Engineer: A cysteine in a loop near the N terminus marks this site on a Spx/MgsR family transcriptional regulator from Alkalimonas. The binder is an antibody Fv.

The target sequence is: MITLYGIPNCDTIKKARRWLEQQQEPYQFIDYREQPLGKEQLQAAIEELGYDKVLNNRSTTYRQLPATDKDKLNSSKALQLLLQHPTLIKRPLLHCSLGYRVGFSEASYQQLLEQLA

The starting Fv is: VH: EVQLVESGGGLVQPGGSLRLSCAASGFTFSDYDMNWVRQAPGKGLEWVGEILSEIEGYTTHYAESVKGRFTISRDDSKNSLYLQMNSLKTEDTAVYYCAREGYNSDDSDGPENEQDPWGQGTTVTVSS VL: DIVMTQTPLSLSVTPGQPASISCKSSQSLVDSFGVTWLNWVLQKPGQSPQRLIYEVSKRASGVPDRFSGSGSGTDFTLKISRVEAEDVGVYYCMQDQPYWTFGQGTKLEIK

Predicted structure:
């Protein structure tokens, strides 16, 4: 019941998928450029993690946004940016019965799998 | 290990053309934005332009001093970055470096665990 | 256009003594997340540039702790607590929001 959202040719996504496959853990992968996340899914992730964890403010896309789009940022404004620019979603975005996670490390995924067992 | 190696520099007359290459290895090239930076003899560093990663749409941006004359491209299947320089001027004489963006397009808390690689540079001399 | 201004442009230091380089930007480098997009780059003689400091005060991998960055908004400082012979070169401040802009450089020499 693990779902990974991201872009399949990204290095971090390849690492996360390879690790899960090595653990023989079943998962679904969704390319969110082809199957965009819905408003309700992104809103839930933002509410659980905070927009500051979900939005990648270090990407070149974010840095090149007009100042008016970034001024006085909040959860509502961040949601609109993420819907318009899915590449701003930190990768991978993981969803399972325990909620949402962003990013990949072997330690964090190992801990997640132990909690799911 | 991360490496960038420039090639294609040389002597060229004003008005001429030259194409520089940058061969990348040791990282997932398609994940990173790439930059060209130059340094005229005895001068400081000057940004030339960038090309964004595939994920960011391959968009290019140029310094005003080279816009319309220089074209940046990349071939991710060959791990290669290119700089096509046309209508060269004596002011374009410099060492040209390729440089990887420190933040990848995935998730980045900064370049905390890797140095940003710069190539060794390739020299372009534009002389009448 | 963002302009980056360094002072001094040249600095001669006795080994073991501190050094300080100032950088001023023509506009704030702070984004809406509170991240400040200021870097320090060193070019040693005959070498390619290398990043020393990112986000004002964070040292890149392998950079000795005698290098420290500070500042806020538009005013930034690089300090070397005890200059060593290997520290010679040209130091550039650089902003990368959204495009790269370098200061003029500060040449550090040993007295």
């Amino acid at each position: 019941m693990i779902t990974l959202y991201g872009i399949p040719n990204c290095d971090t996504i390849k690492k996360a998928r390879r690790w899960l496959e090595q653990q023989q853990e079943p998962y679904q992968f969704i390319d969110y450029r082809e199957q965009p996340l819905g408003k309700e899914q992104l809103q839930a992730a933002i509410e659980e993690l905070g927009y500051d964890k979900v939005l990648n403010n270090r990407s070149t896309t974010y840095r090149q946004l007009p100042a008016t789009d970034k001024d006085k940022l909040n959860s509502s404004k961040a949601l609109q940016l993420l819907l318009q620019h899915p590449t701003l979603i930190k990768r991978p975005l993981l969803h399972c019965s325990l909620g949402y996670r962003v990013g990949f490390s072997e330690a964090s995924y190992q801990q997640l799998l132990e909690q799911l067992a | 290990e991360v490496q960038l190696v420039e090639s294609g520099g040389g002597l060229v007359q004003p008005g001429g053309s030259l194409r520089l290459s940058c061969a990348a290895s040791g990282f997932t090239f398609s994940d990173y934005d790439m930059n060209w930076v130059r340094q005229a003899p005895g001068k400081g560093l000057e940004w030339v332009g960038e090309i964004l990663s595939e994920i960011e749409g391959y968009t290019t941006h140029y310094a005003e001093s080279v816009k319309g004359r220089f074209t940046i491209s990349r071939d991710d299947s060959k791990n290669s970055l290119y700089l096509q320089m046309n209508s060269l001027k004596t002011e374009d004489t410099a060492v040209y470096y390729c440089a990887r963006e420190g933040y990848n397009s995935d998730d980045s808390d900064g370049p905390e665990n890797e140095q940003d690689p710069w190539g060794q540079g390739t020299t372009v001399t534009v002389s009448s | 256009d963002i302009v980056m201004t360094q002072t001094p442009l040249s600095l001669s230091v006795t080994p073991g003594q501190p050094a300080s380089i100032s950088c001023k930007s023509s506009q704030s480098l702070v984004d809406s997340f509170g991240v400040t997009w200021l870097n320090w780059v060193l070019q040693k003689p005959g070498q390619s540039p290398q990043r020393l400091i990112y986000e004002v005060s964070k040292r890149a991998s392998g950079v000795p702790d005698r290098f420290s960055g500070s500042g806020s908004g538009t005013d930034f400082t690089l300090k070397i607590s005890r200059v060593e012979a290997e520290d010679v070169g040209v130091y550039y401040c650089m902003q990368d929001q959204p495009y790269w802009t370098f200061g003029q450089g500060t040449k550090l020499e040993i007295k």

Analyst: Every structure and binding effect here is predicted by computation rather than measured in a laboratory. Antibody residues carry HC or LC, for heavy or light chain, and are numbered sequentially along each chain. The parent in each round is the best design so far.

Engineer: The first round is HC Y103Q/LC F33D. HC Y103, in CDR-H3, rests against target R58, and LC F33, in CDR-L1, sits among target Y51, D52, L55, N57, Y62 and L73. Should I expect the pair to leave binding intact, or change it?

Analyst: Change it, much for the worse, the predictions say. No reliable pose emerges, and the parent stays. Aspartate probably suits a largely hydrophobic pocket poorly, especially beside target D52, but this round cannot separate the two mutations.

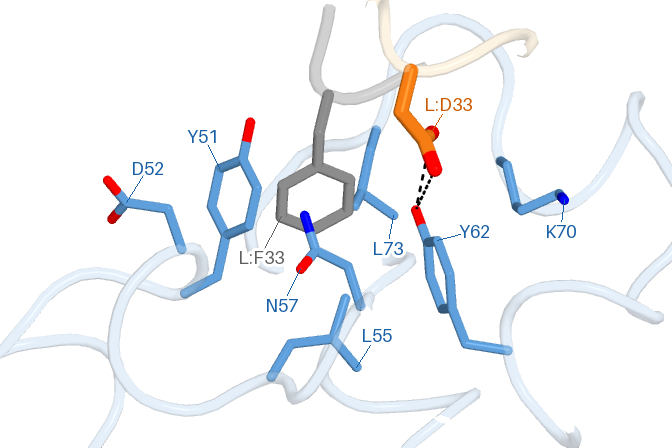
LC F33D is shown with the old side chain in gray, the new one in orange, and target residues including Y51, L55, Y62 and L73 in blue. These views use one predicted model apiece and draw its polar contacts as dashes; some don't hold up in repeat predictions, and the text doesn't count them.

Engineer: HC I55, in CDR-H2, touches target I7, C10 and T87. Would HC I55L hurt how this binder sticks?

Analyst: No, no real effect is predicted, so isoleucine stays. Of those partners leucine keeps only I7, and HC D106 loses a hydrogen bond to target T12. Either those contacts add little, or a similar hydrophobic side chain does enough here.

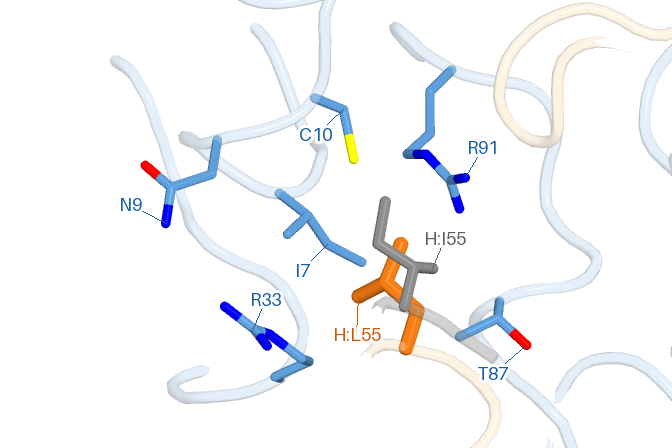
HC I55L is shown near target I7, C10, T87 and R91.

Engineer: LC W37, in CDR-L1, lies against target R58 and R63. Which better describes LC W37L, a stronger binder than the parent or a weaker one?

Analyst: Neither; it is predicted to bind about equally and is not carried forward. Leucine still meets target R63, while LC V35 picks up R58. That compensation may be why the large ring is dispensable.

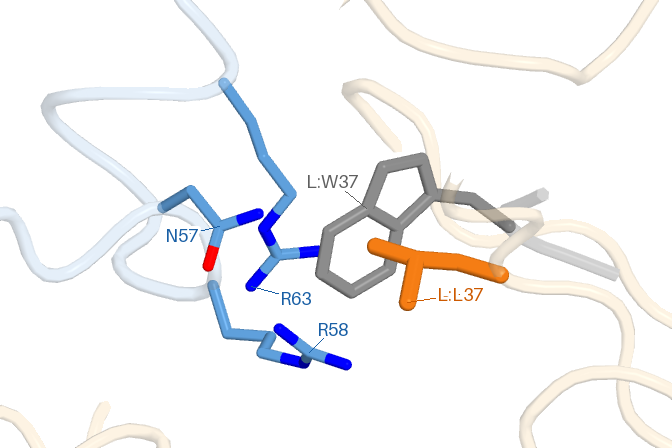
LC W37L is shown with target N57, R58 and R63.

Engineer: HC Y103T replaces the ring that rests on target R58, with no other mutation. Predict its effect on complex formation.

Analyst: Complex formation is predicted to be disfavoured, and tyrosine stays. The pose is too uncertain to assign contacts. An aromatic face can lie along arginine's flat guanidinium group, which a short, branched threonine probably cannot match.

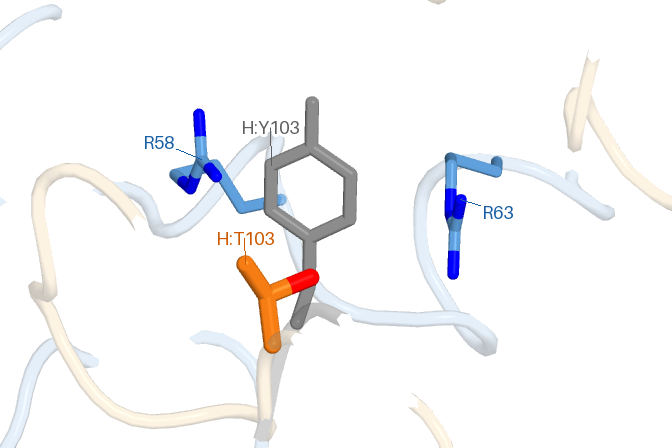
HC Y103T is shown beside target R58 and R63.

Engineer: HC E56, in CDR-H2, hydrogen bonds to target T61, and HC D107, in CDR-H3, only grazes target N56, K90 and R91. Should HC E56L/D107W be considered a downgrade from the parent?

Analyst: Yes, a predicted downgrade, so both are dropped. There is no dependable model of the complex. Leucine cannot make glutamate's hydrogen bond, and tryptophan replaces an acid near basic target residues with bulk. Either could be responsible.

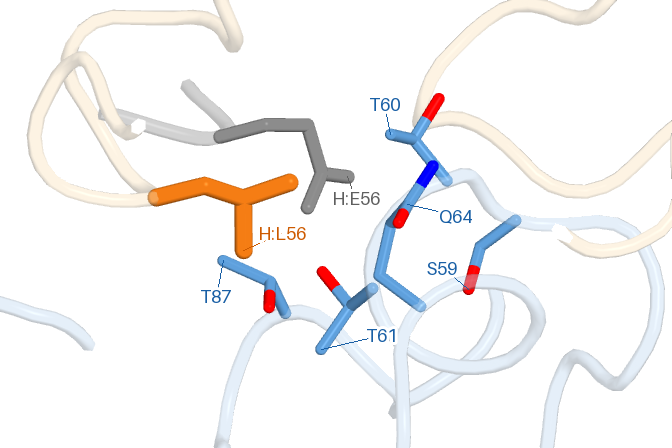
HC E56L is shown with target T60, T61, Q64 and T87.

Engineer: Next is HC E54K/LC F33L. HC E54, in CDR-H2, brushes target R33, while LC F33 occupies the pocket around target Y51, L55 and Y62. Should I expect binding to hold or change?

Analyst: Expect it to change for the worse, which leaves the parent in place. With no trustworthy pose, I can only infer that lysine repels target R33, that leucine fills the pocket less well than a ring, or both.

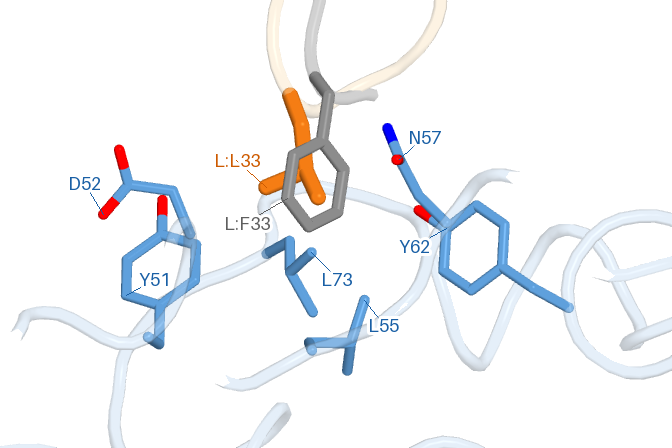
LC F33L is shown among target Y51, D52, L55, N57, Y62 and L73.

Engineer: HC E56R alone replaces the glutamate that bonds to target T61. Would that hurt?

Analyst: Yes, it's predicted to hurt badly, and glutamate stays. The Fv cannot be placed with confidence. Arginine, like the earlier leucine, lacks a side-chain hydrogen bond acceptor. It also brings positive charge toward an arginine-rich surface, which may add to the cost.

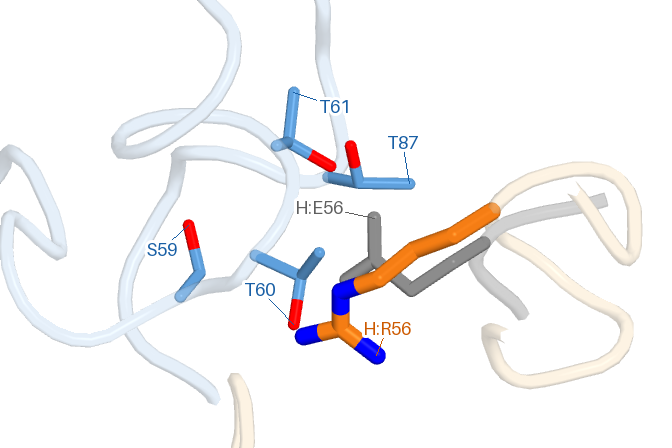
HC E56R is shown near target S59, T60, T61 and T87.

Engineer: Now take HC D106W/LC W37F. HC D106, in CDR-H3, touches target C10, hydrogen bonds to T12 and forms a salt bridge with R91. LC W37 lies against target R58 and R63. Is this variant a stronger binder or a weaker one?

Analyst: A far stronger one in the predictions, and it becomes the parent. HC W106 lies against target C10, T12 and R91, with a backbone-to-backbone hydrogen bond to R91. LC F37 keeps both arginine contacts. Elsewhere, HC E56 meets target T87 and the HC N104 backbone bonds to target N56, while HC I55 leaves target C10. Broad packing by the indole plausibly outweighs the lost polar bonds, though this round alone cannot assign the credit.

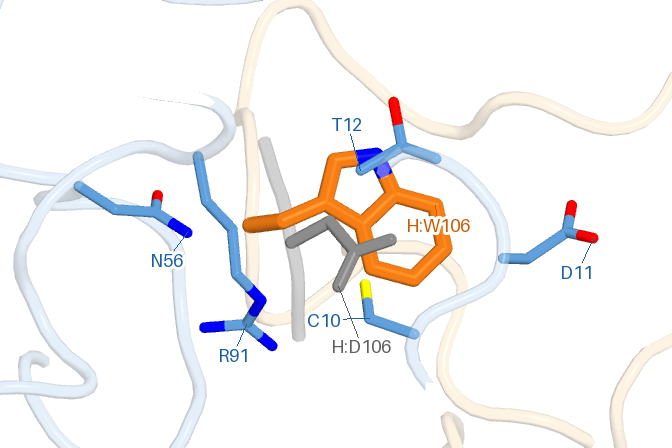
HC D106W is shown with target C10, D11, T12, N56 and R91.

Engineer: HC L52, in CDR-H2, presses on target T60, and LC D31, in CDR-L1, lightly contacts target N57 and Y62. Predict the outcome of HC L52V/LC D31G on complex formation.

Analyst: It is predicted to be strongly disfavoured, and neither mutation is kept. No clear pose results. The shorter valine may fail to reach target T60, and glycine may loosen the loop that carries LC F33, but their shares are unknown.

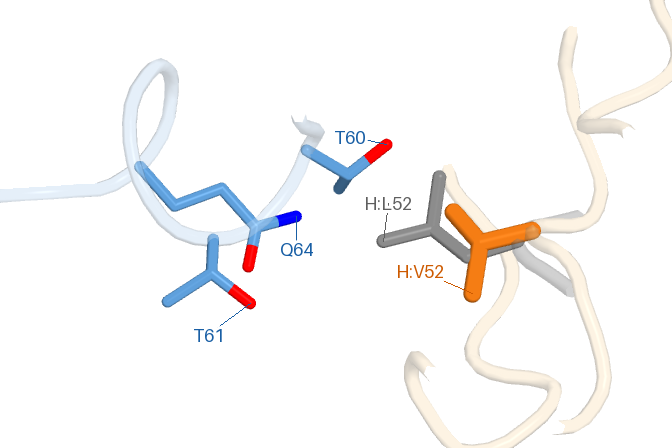
HC L52V is shown beside target T60, T61 and Q64.

Engineer: LC V56, in CDR-L2, makes no lasting contact with the target. Does LC V56A count as a downgrade?

Analyst: No, a predicted upgrade, and it joins the parent. Alanine makes no consistent contact either, so the contacts do not explain the gain.

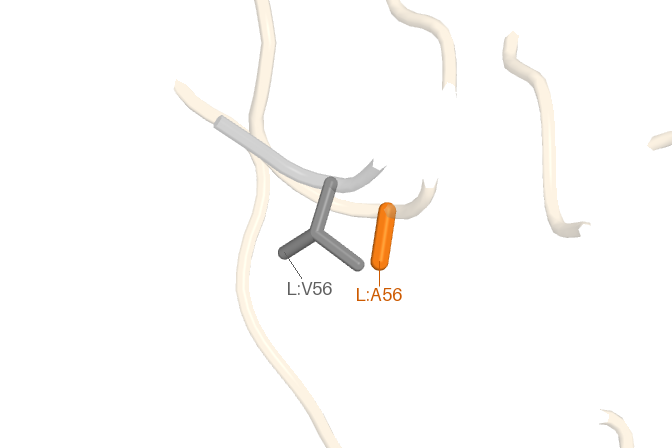
LC V56A is shown with no target residue close enough to draw.

Engineer: LC D96, in CDR-L3, forms a salt bridge with target R63 in the starting design, but in this parent holds it only through a backbone hydrogen bond. Should I expect LC D96L to leave binding intact, or change it?

Analyst: Change it for the better, by prediction, so it is carried forward. The backbone bond survives. Elsewhere, HC I55 gains contact with target R91, the HC S105 backbone bonds to that same arginine, and LC E55 settles against target R58, while LC D31 loses a hydrogen bond to target N57. The carboxylate seems unnecessary in this parent, and the benefit may come from small shifts across the interface.

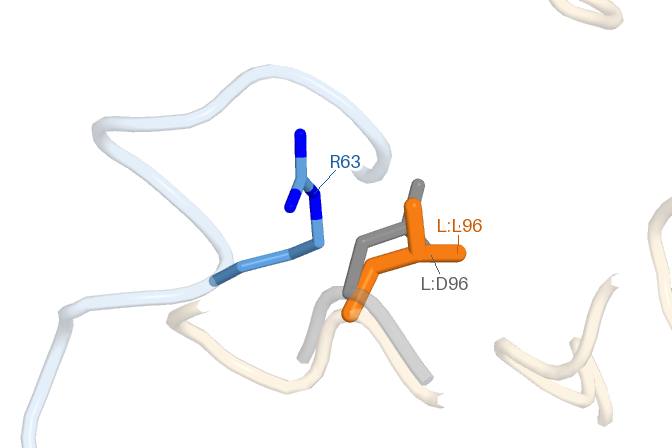
LC D96L is shown next to target R63.

Engineer: HC W106D restores the starting aspartate where tryptophan covers target C10, T12 and R91. Would it hurt how the binder sticks?

Analyst: Yes, it's predicted to hurt, so tryptophan stays. Aspartate still touches target C10 and T12 and bonds to the T12 backbone, but loses R91. The HC I55 contact with target R91, the HC N104 bond to target N56 and the LC E55 packing against target R58 also go. Contacts regained by LC D31 and LC Q97 evidently do not compensate. This isolates HC W106 as a contributor, probably through its broad packing surface.

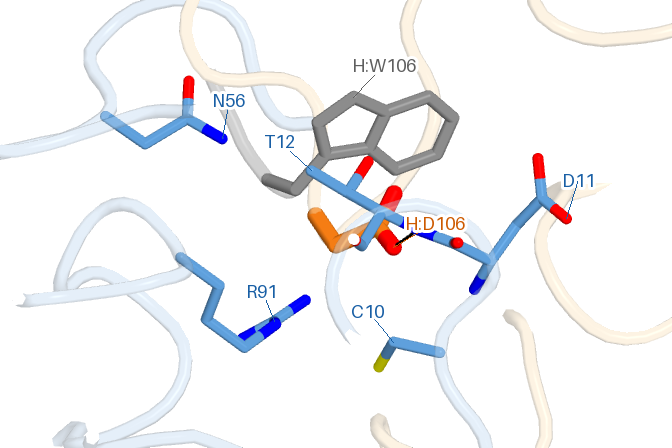
HC W106D is shown with target C10, D11, T12, N56 and R91.

Engineer: HC D33, in CDR-H1, hydrogen bonds to target T60. Which better describes HC D33Q, stronger than the parent or weaker?

Analyst: Far weaker, as modelled, and it is set aside. Yet glutamine keeps a bond to target T60 and adds packing there. HC E56 loses its hold on target T87 and bonds to the T61 backbone, LC E55 loses packing against target R58, and LC D31 regains target N57. These shifts do not readily explain so large a drop. The lost negative charge or the extra length may matter.

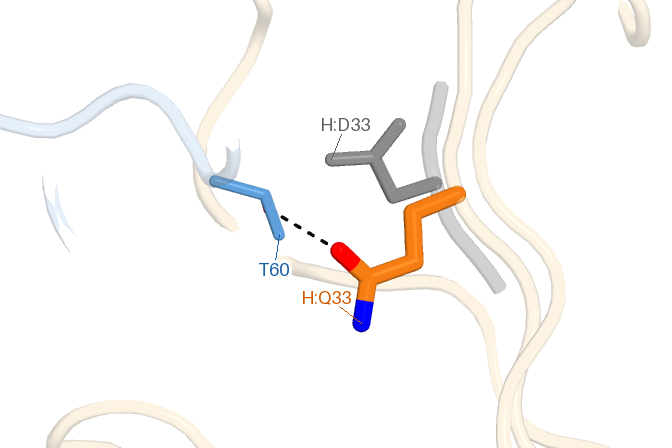
HC D33Q is shown beside target T60.

Engineer: HC Y103D puts an acid in place of the tyrosine on target R58. What is the prediction for complex formation?

Analyst: It is predicted to be strongly disfavoured, and the parent stands. Aspartate finds no stable partner. HC I55 loses target R91 and the HC S105 backbone loses target N56 and R91, although LC D31 regains target N57. Taken with the threonine result, this suggests that the position needs the ring's reach and flat face, which an opposite charge does not replace.

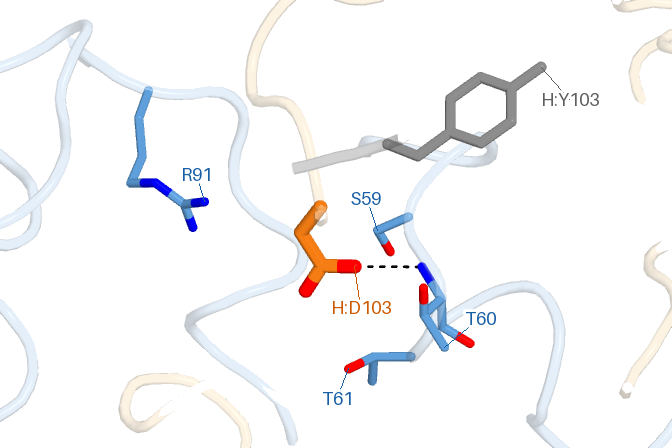
HC Y103D is shown with the old binder laid onto the new pose, alongside target S59, T60, T61 and R91.

Engineer: Which design ranks highest overall?

Analyst: The one carrying HC D106W and LC W37F/V56A/D96L. It is predicted to bind far better than the start, with a confidently modelled interface.

Its sequence is: VH: EVQLVESGGGLVQPGGSLRLSCAASGFTFSDYDMNWVRQAPGKGLEWVGEILSEIEGYTTHYAESVKGRFTISRDDSKNSLYLQMNSLKTEDTAVYYCAREGYNSWDSDGPENEQDPWGQGTTVTVSS VL: DIVMTQTPLSLSVTPGQPASISCKSSQSLVDSFGVTFLNWVLQKPGQSPQRLIYEASKRASGVPDRFSGSGSGTDFTLKISRVEAEDVGVYYCMQLQPYWTFGQGTKLEIK

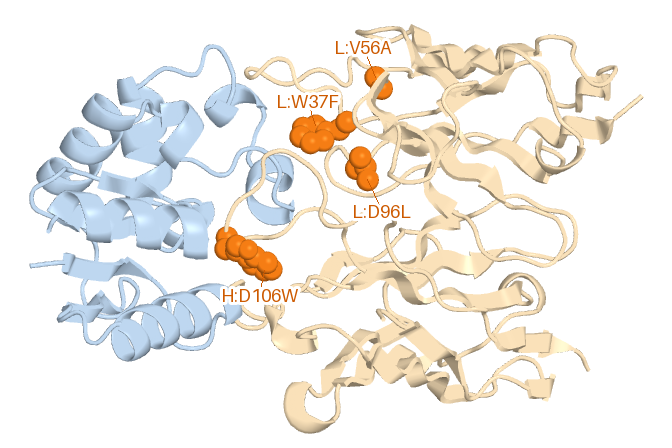
The whole final complex is shown with the target in pale blue, the binder in pale orange and the side chains that differ from the start as orange spheres.

Engineer: So what does this target want from a binder?

Analyst: The predictions favour aromatic rings against its arginines: tryptophan at HC 106 across target C10, T12 and R91, and tyrosine at HC 103 on target R58. LC F33 in the pocket around target Y51, L55 and Y62 also looks important, as does HC L52 on target T60, though both change only in paired mutations.

Around that packing, they favour acids that accept hydrogen bonds: HC D33 at target T60, and HC E56 at target T61 and T87. Acids are not preferred everywhere, since leucine does better at LC 96, where the backbone makes the bond. Alanine is favoured at LC 56 for unclear reasons, and HC 55 and LC 37 tolerate leucine.

The predictions argue against short polar residues at HC 103, aspartate at HC 106, glutamine at HC 33 and positive charge at HC 56. Although the site is rich in arginine, they give no support for trading its aromatic partners for acids.